Target, the alkylhydroperoxidase/carboxymuconolactone decarboxylase family protein YurZ from Actinomycetes: MSVDDAVAALLESVLPGEAPLAETLMRMHSDVQARSGLDDRTYLLVRIAALVAVDAPASSYVVNLTVADELGITADDVRGVLIALAPLVGSARAFSGAEKALSALATARRL

Starting antibody Fv, heavy and light variable domains: VH: EVKLVESGGGLVKPGGSLKLSCTASGITVSNYIMSWVRQIPEKRLEWVASIDVEGNTAYPDSVKGRFTISRDNVRNILYLQMSSLRSEDTALYYCARGLFMSYWGQGTLVTVSS VL: DIVMTQAAFSNPVTLGTSASISCRSTKSLLDKYLLFELYWYLQKPGQSPQLLIYQAFNRLSGVPDRFSSSGSGTDFTLRISRVEAEDVGVYYCAQGLELPITFGGGTKLEIK

Co-folded model of the target and the binder:
Amino acid sequence: MSVDDAVAALLESVLPGEAPLAETLMRMHSDVQARSGLDDRTYLLVRIAALVAVDAPASSYVVNLTVADELGITADDVRGVLIALAPLVGSARAFSGAEKALSALATARRL
Amino acid sequence: EVKLVESGGGLVKPGGSLKLSCTASGITVSNYIMSWVRQIPEKRLEWVASIDVEGNTAYPDSVKGRFTISRDNVRNILYLQMSSLRSEDTALYYCARGLFMSYWGQGTLVTVSS
Amino acid sequence: DIVMTQAAFSNPVTLGTSASISCRSTKSLLDKYLLFELYWYLQKPGQSPQLLIYQAFNRLSGVPDRFSSSGSGTDFTLRISRVEAEDVGVYYCAQGLELPITFGGGTKLEIK
């Protein structure tokens, strides 16, 4: 069992209405976005950049990219972020992040 | 700036057919899930069709088999082909970006009446 | 199908005071990523619906901060502080957890 699977299983054990952790995490996300002063698009691109820099698990990309269509984020936008990051994080980290980000985006765009 | 403009609505008799168009600018329709939603005036909203980036489609049971969503990627137009129309299909039809309808057009009115 | 339930009217409110609009679902809207798939829309008179809140708690850019949302599971509330005349219209909730996507019947906000 991967670490991501174990974390997902733990979080899924928290029920709606009896799930203050899930509500708390969602509210923290919304509050930070509002206080940042960044528009939705810029905020999301900044978060993708940070996920690449820390080599985040694939599930973190999925959570952030579920609303890509709603916010008008394209695959070209994600590629642009990765191109900008490559000198800072190195090509190996950028390619790993590219695979995860583009896979999450493709998943968000399938019925 | 995203713009979605629906057209092709009008009066049609029961059993008839009609094809709605949604002309998009500011987005490429093939890059997103695109949806049609309808509204009976002053009444509820009902999702009626979506198409994903691979061309897979989904419909509620109320229109399945009668309505077909499609797109023209060259012209950047989304379509809704409606057939075997019934009086209960009378509604304002909106084109929307995304499965969760983040951006809506102005709507085009379809009236099914004898 | 998940049924979304709203009262047809809110209690009429005085401009500058708070309003609350409730929405209930027949099934929990928590998905496997611990996101609540609940969406709020406003339809102002003569206009198409506009998205206000996505995934239960997130205001879309341009939506005033006097709009907030709370709740979890099957019960959700949209709260409007300091109601303004431009807030008049019909508020819809919708679930995005599973197909078919379904909407509440709408709640009309009235100013007294």

The site is mostly helical. The heavy chain meets the target's acidic Asp69 and Glu70 and its tail, Arg109, Arg110 and Leu111. The light chain covers a largely hydrophobic surface, including target Met26, Val63 and Val67, and reaches target Asp40. Numbering is sequential along each chain, and residues not labelled heavy or light belong to the target.

All structures and outcomes here come from computation, with nothing measured in the lab. Each mutant is compared with the working design, the best so far, which begins as the starting Fv.

Light Phe57 to Tyr and light Ser61 to Asp, both in CDR-L2, are together predicted to bind far worse. Light Phe57 originally lies against Glu23, Met26 and Arg27, while light Ser61 hydrogen-bonds to Asp40. The mutant cannot be placed reliably, so repulsion between the new carboxylate and Asp40 is only a possibility.

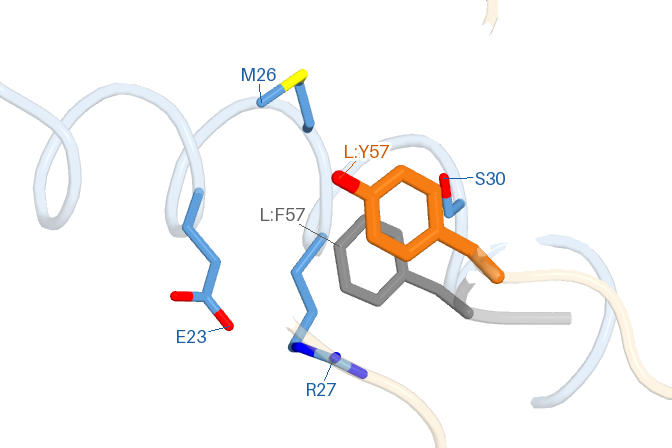
Light Phe57 to Tyr beside Glu23, Met26, Arg27 and Ser30, with the old side chain gray, the new one orange and target residues blue. Only one of the repeated predictions is pictured each time, with dashes for its possible hydrogen bonds; the description keeps to bonds found in a majority of the models.

The next mutant combines heavy Tyr32 to Ile, heavy Ser50 to Tyr, heavy Glu54 to Lys and light Ser61 to Gly, and ranks far lower. Its binding geometry is uncertain. Chemically, it removes a ring from Asp69, adds bulk beside Leu111, puts a positive charge where a salt bridge held Arg110, and deletes the hydroxyl facing Asp40.

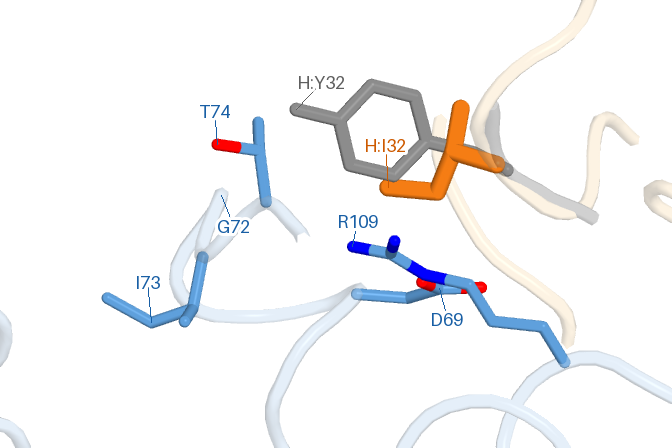
Heavy Tyr32 to Ile, overlaid on the earlier pose, near Asp69, Gly72 and Arg109.

Heavy Ser102 to Tyr, light Leu35 to Val, light Phe57 to Trp and light Arg59 to Lys are predicted to be very damaging as a set. They alter a hydrogen-bond partner of Glu70, the side chains covering Met26, and a peripheral position near Ala34. No dependable arrangement emerges to show which matters.

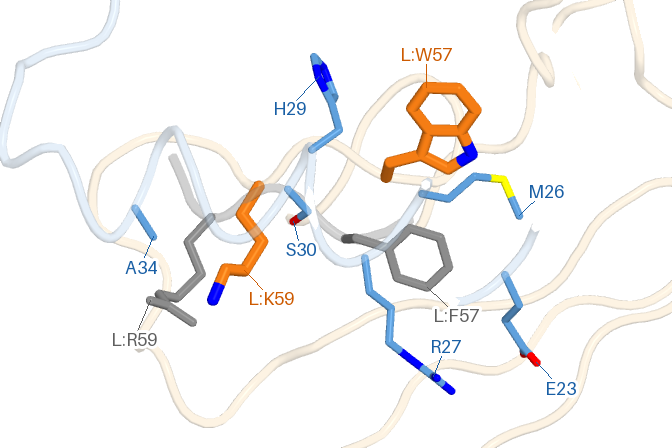
Light Phe57 to Trp and light Arg59 to Lys, with Glu23, Met26, Arg27 and Ala34.

Swapping heavy Asn31 to Asp in CDR-H1 and heavy Leu99 to Asn in CDR-H3 is predicted to improve binding, and this becomes the working design. The old residues engaged Arg109 and Leu111, respectively, whereas the new ones only graze the target. However, the pose shifts: heavy Arg97 gains a salt bridge to Glu70, and heavy Phe100 settles against Thr66 and Val67. The benefit may come from this repositioning.

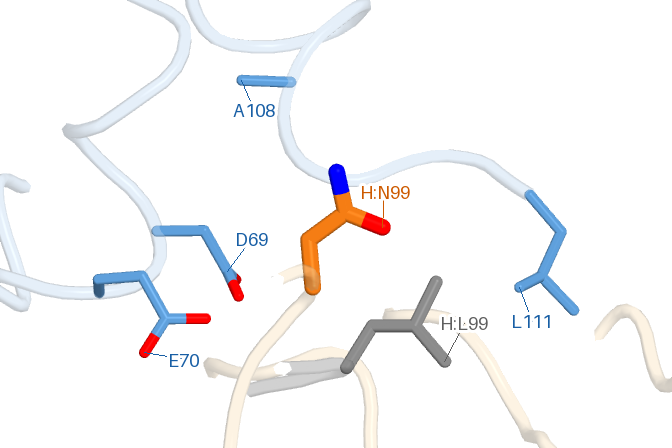
Heavy Leu99 to Asn among Asp69, Glu70, Ala108 and Leu111.

Heavy Ile51 to Ala with light Lys32 to Asn is predicted to be tolerated, ranking about the same, and is not kept. The heavy position brushes Leu111 before and after, and the light position has no lasting contact, so there is probably little to gain or lose.

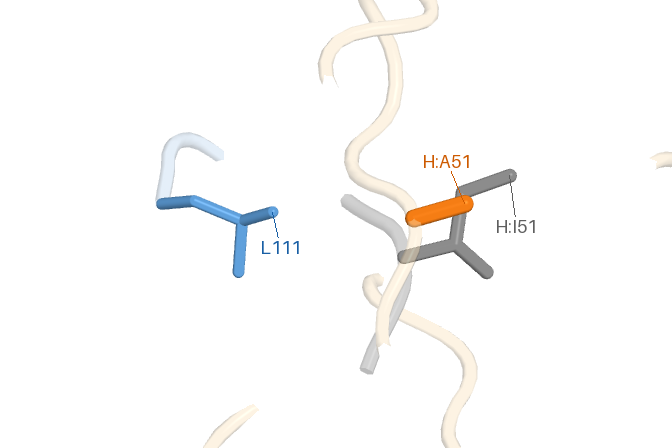
Heavy Ile51 to Ala near Leu111.

With heavy Ile33 to Trp and heavy Ala58 to Leu, the mutant ranks worse. In CDR-H1, heavy Ile33 rested on Arg109 and Leu111; the tryptophan instead makes a backbone hydrogen bond to Asp69. Heavy Ser50 and heavy Asp52 also lose Leu111, as does the marginal heavy position 58. The large indole may crowd the tail out of place.

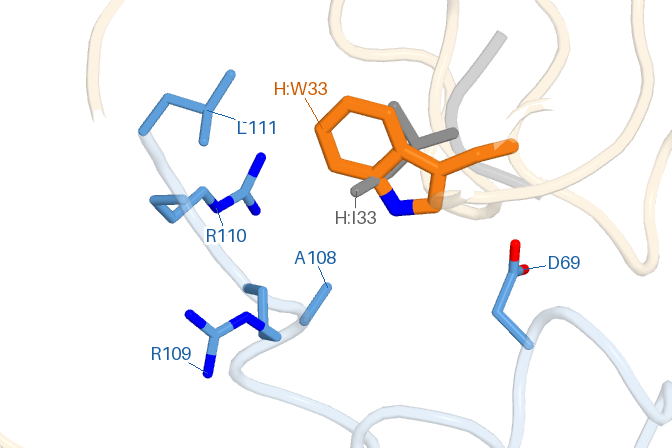
Heavy Ile33 to Trp with Asp69, Arg109, Arg110 and Leu111.

Heavy Asp52 to Lys plus light Asp31 to Ile is predicted to impair binding severely. In CDR-H2, the lysine retains the aspartate's hydrogen bond to the Leu111 backbone but loses Arg110, and heavy Glu54 stops resting against that arginine too. The new isoleucine only skims Arg110. A positive charge plausibly suits this basic tail poorly.

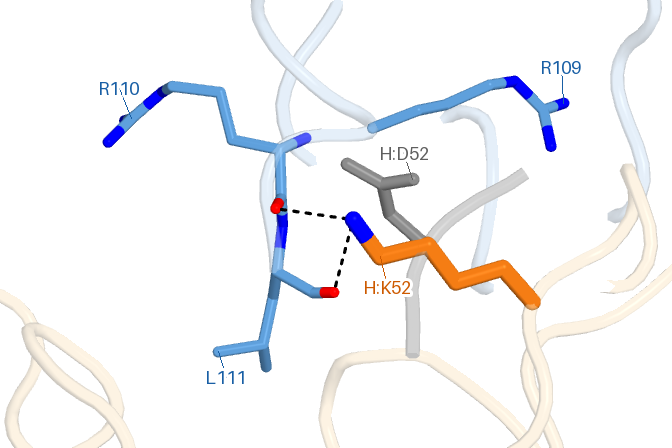
Heavy Asp52 to Lys beside Arg109, Arg110 and Leu111.

Changing heavy Val53 to Gln and light Leu35 to Tyr gives a mutant predicted to bind worse. The glutamine keeps Arg109 and adds a hydrogen bond to Asp69, while the CDR-L1 tyrosine extends from Val63 to Met26 and Thr66. Heavy Glu54 loses its packing against Arg110, but the contacts do not clearly explain the drop.

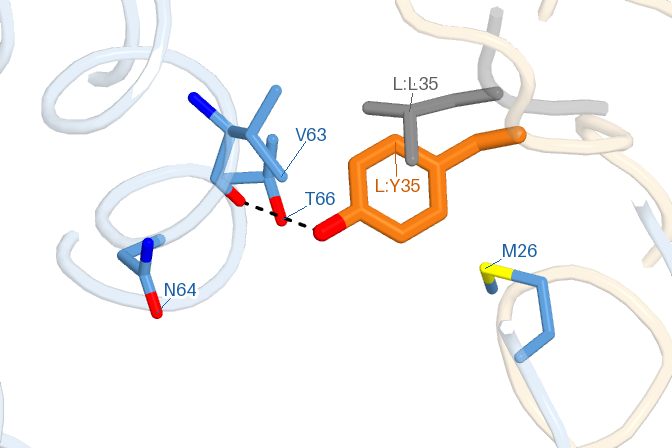
Light Leu35 to Tyr with Met26, Val63, Asn64 and Thr66.

Heavy Phe100 to Ser, paired with light Tyr54 to Phe, ranks lower. The CDR-H3 ring covered Thr66, Val67 and Glu70, and serine holds none of them. Light Phe54, in the framework, keeps Val67 and adds Thr66, apparently too little to replace the lost nonpolar cover.

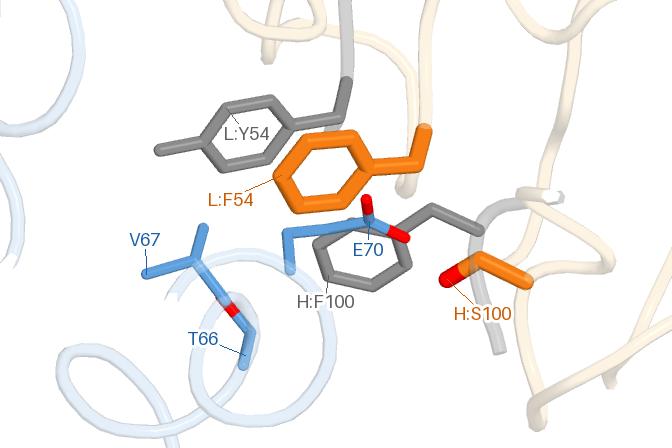
Heavy Phe100 to Ser and light Tyr54 to Phe against Thr66, Val67 and Glu70.

Two CDR-L1 swaps, light Ser28 to Phe and light Tyr33 to Ile, are predicted to be damaging. The phenylalanine finds a new contact at Ala19, but the isoleucine trades the tyrosine's Ser59 and Val62 for Val63, which light Leu35 then loses. The shorter side chain may cover this helix less well.

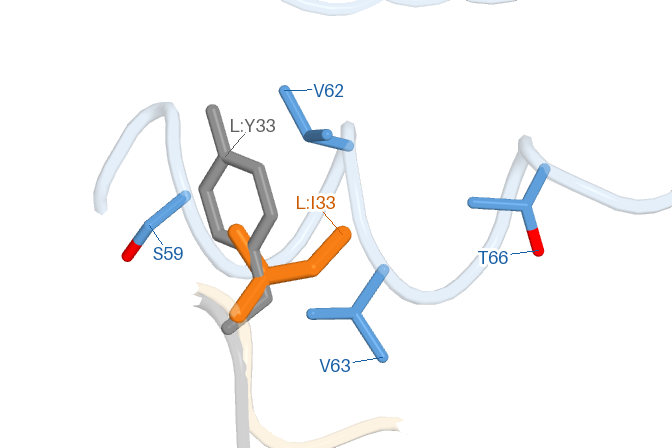
Light Tyr33 to Ile near Ser59, Val62, Val63 and Thr66.

A mutant carrying heavy Asn99 to Leu, heavy Phe100 to His, light Gln55 to Met and light Ser61 to Lys ranks far worse. It undoes an earlier swap, makes the ring over Val67 more polar, and replaces the hydrogen-bond partners of Thr66 and Asp40. Its placement is too uncertain to tell these effects apart.

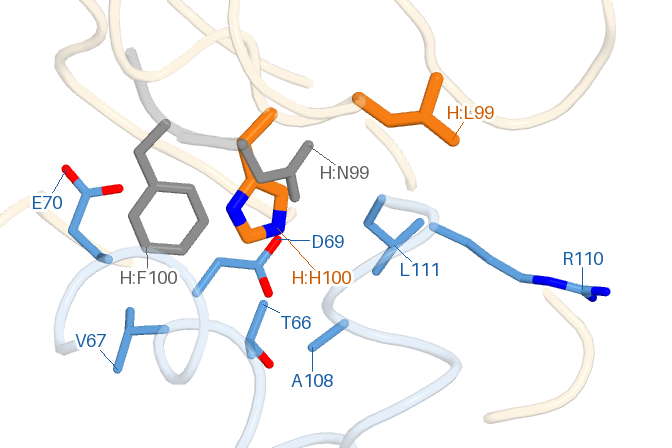
Heavy Phe100 to His and heavy Asn99 to Leu, with Thr66, Val67, Glu70 and Leu111.

Heavy Tyr32 to Ser, heavy Ile33 to Val and heavy Val53 to Ile are predicted to be advantageous, and all enter the working design. The serine hydrogen-bonds to Asp69, where the tyrosine simply rested. The valine keeps Arg109, gives up Leu111 and bonds through its backbone to Asp69. The isoleucine reaches Ala106 and pairs backbone to backbone with Arg109. Smaller CDR-H1 side chains may let the loops approach closely enough for these bonds, although heavy Arg97 loses its Glu70 salt bridge.

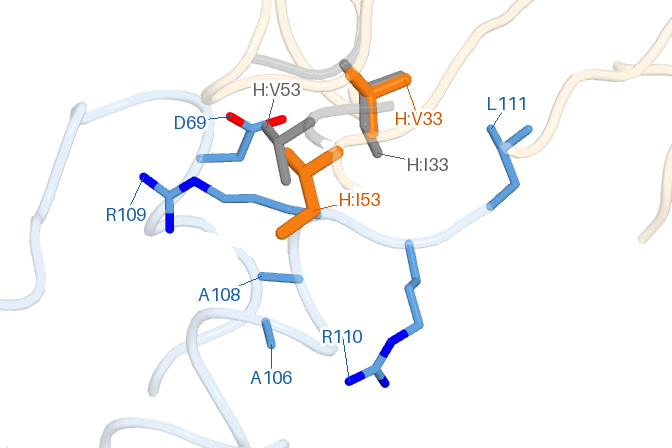
Heavy Ile33 to Val and heavy Val53 to Ile, with Asp69, Ala106, Arg109 and Leu111.

Heavy Thr57 to Ile, heavy Tyr103 to Ile, light Leu34 to Gly and light Leu60 to Phe together rank higher and are carried forward. The heavy positions make little or no contact, and the glycine gives up packing against Ala8 and Leu11. Light Phe60 in CDR-L2 reaches Val67, Glu70 and Leu71, which the leucine did not, and heavy Val33 now meets Arg110 and Leu111. The added aromatic cover is a plausible contributor, though it is never tested alone.

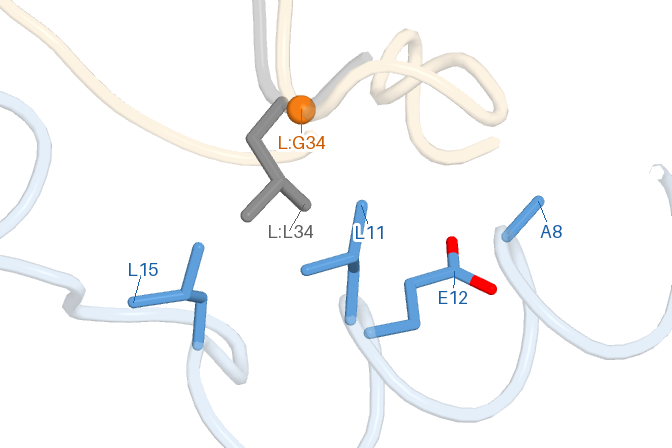
Light Leu34 to Gly beside Ala8, Leu11, Glu12 and Leu15.

The combination of heavy Asp52 to Asn, heavy Arg97 to Lys and light Ser61 to Pro is predicted to bind much worse. The asparagine loses Arg110 and the hydrogen bond to Leu111. The lysine bonds to target backbone but lacks the arginine's salt bridge with Asp69, and proline touches Asp40 without hydrogen-bonding. Even conservative swaps seem unable to reproduce this polar network.

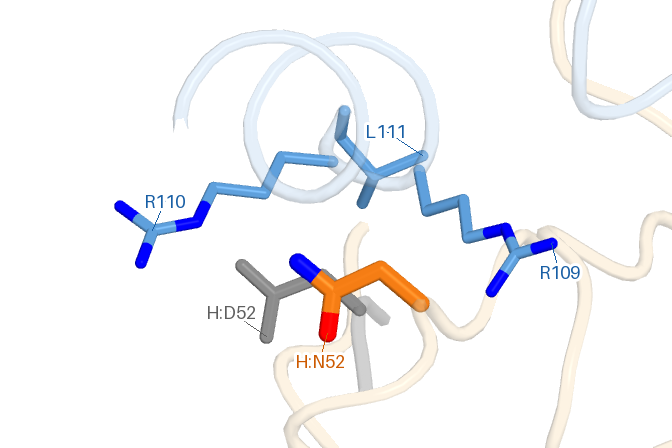
Heavy Asp52 to Asn near Arg109, Arg110 and Leu111.

For heavy Ser32 to Lys, heavy Ile57 to Trp, light Asp31 to Tyr and light Phe57 to Leu, the prediction is worse binding. The lysine forms a salt bridge with Asp69, but sits near the like charge of Arg109, and heavy Arg97 loses its own bridge to Asp69. The two may compete. The leucine keeps Met26 but drops Glu23, while the tryptophan and tyrosine hardly engage the target.

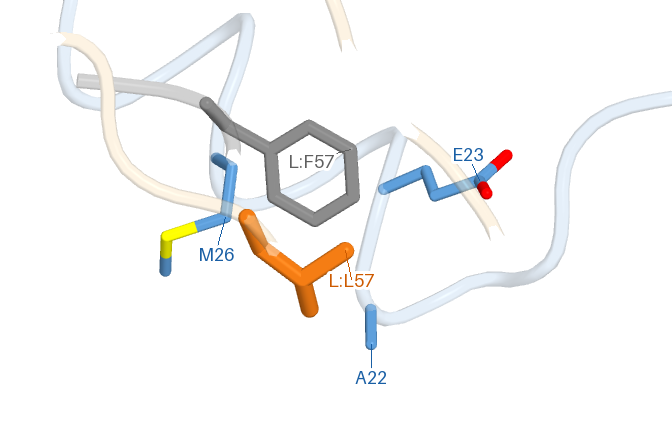
Light Phe57 to Leu with Ala22, Glu23 and Met26.

Heavy Ser102 to Gly together with light Tyr54 to Val ranks far lower. Glycine has no hydroxyl, and the serine's hydrogen bond to Glu70 disappears. The valine still touches Val67, presumably over less area than the ring. Elsewhere, heavy Val33 slips off Arg110 and Leu111.

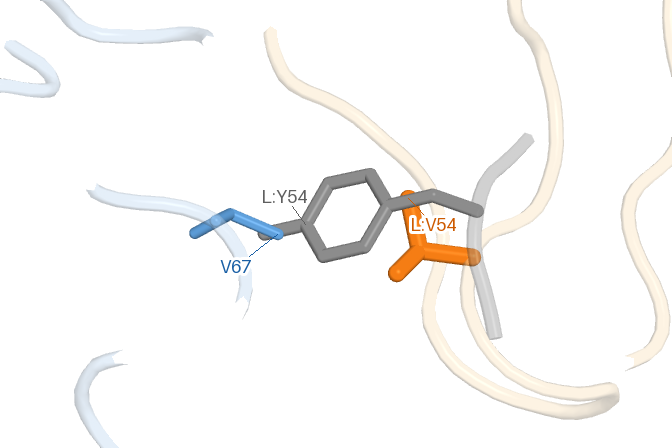
Light Tyr54 to Val beside Val67.

Heavy Asp31 to Phe, light Tyr54 to Glu, light Phe60 to Asp and light Ser61 to Leu are predicted to impair binding greatly. The old residues bonded to Arg109 and Asp40 and covered Val67 and Leu71. With no trustworthy model of the complex, one can only infer that carboxylates are poor substitutes for rings on a hydrophobic patch next to Glu70.

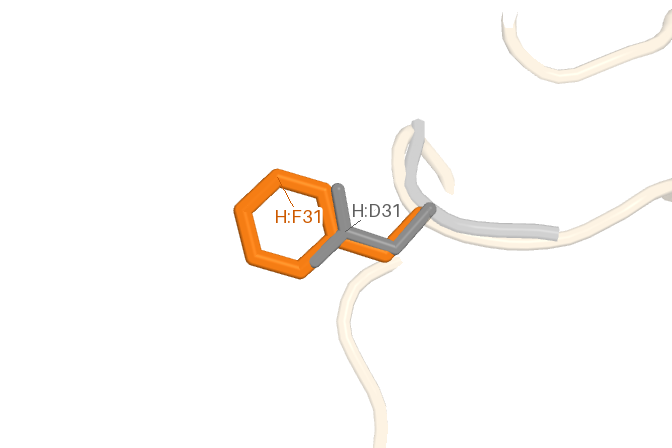
Heavy Asp31 to Phe, overlaid on the earlier pose, with no target residue near enough to draw.

Light Tyr33 to Phe, light Tyr54 to Gln and light Asn58 to Phe yield a mutant that ranks far worse. Light Phe33 retains Val62 but loses Ser59 and Val63. The glutamine still meets Val67, yet heavy Phe100 and light Phe60 both leave it, suggesting that the aromatic cluster has loosened. New contacts from light Phe58 to Met26 and His29 evidently do not compensate.

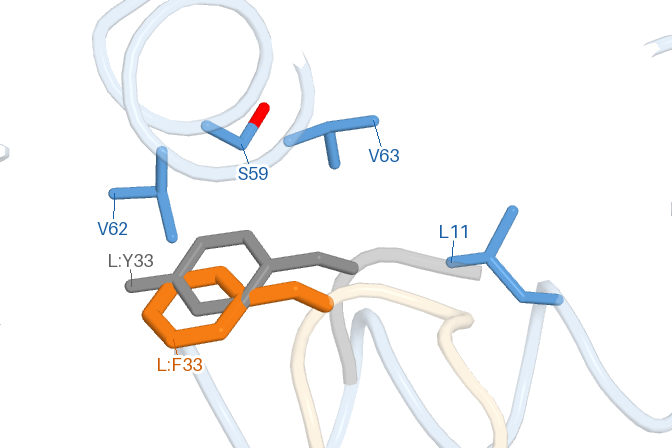
Light Tyr33 to Phe with Leu11, Ser59, Val62 and Val63.

The best design overall carries heavy Asp31, Ser32, Val33, Ile53, Ile57, Asn99 and Ile103, along with light Gly34 and Phe60. It is predicted to bind far better than the start, with moderate confidence in the modelled interface.

Final Fv: VH: EVKLVESGGGLVKPGGSLKLSCTASGITVSDSVMSWVRQIPEKRLEWVASIDIEGNIAYPDSVKGRFTISRDNVRNILYLQMSSLRSEDTALYYCARGNFMSIWGQGTLVTVSS VL: DIVMTQAAFSNPVTLGTSASISCRSTKSLLDKYGLFELYWYLQKPGQSPQLLIYQAFNRFSGVPDRFSSSGSGTDFTLRISRVEAEDVGVYYCAQGLELPITFGGGTKLEIK

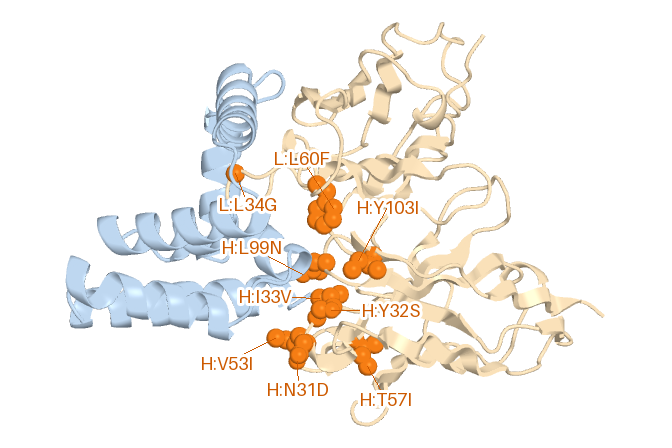
The final complex, with the target pale blue, the binder pale orange and side chains that differ from the start as orange spheres.

What this target wants must be inferred from grouped swaps, since none is tested alone. The predictions favor aromatic cover around Val67, from heavy Phe100, light Tyr54 and light Phe60, with light Tyr33 on Val62 and Val63 and light Phe57 on Met26. At the target's tail, they favor acidic heavy Asp52 and heavy Glu54 beside Arg110, and compact aliphatic heavy Val33 and heavy Ile53 beside Arg109. They also favor well-placed polar partners: heavy Arg97 for Asp69, heavy Ser102 for Glu70, heavy Asn99 for the tail's backbone, light Gln55 for Thr66 and light Ser61 for Asp40.

The predictions argue against lysine near the target's arginines, a bulky ring at heavy position 33, and small or polar replacements for the rings over Val67. Every mutant that replaces light Ser61 ranks far lower, and extra contacts at the edge do not make up for disturbing the central ones.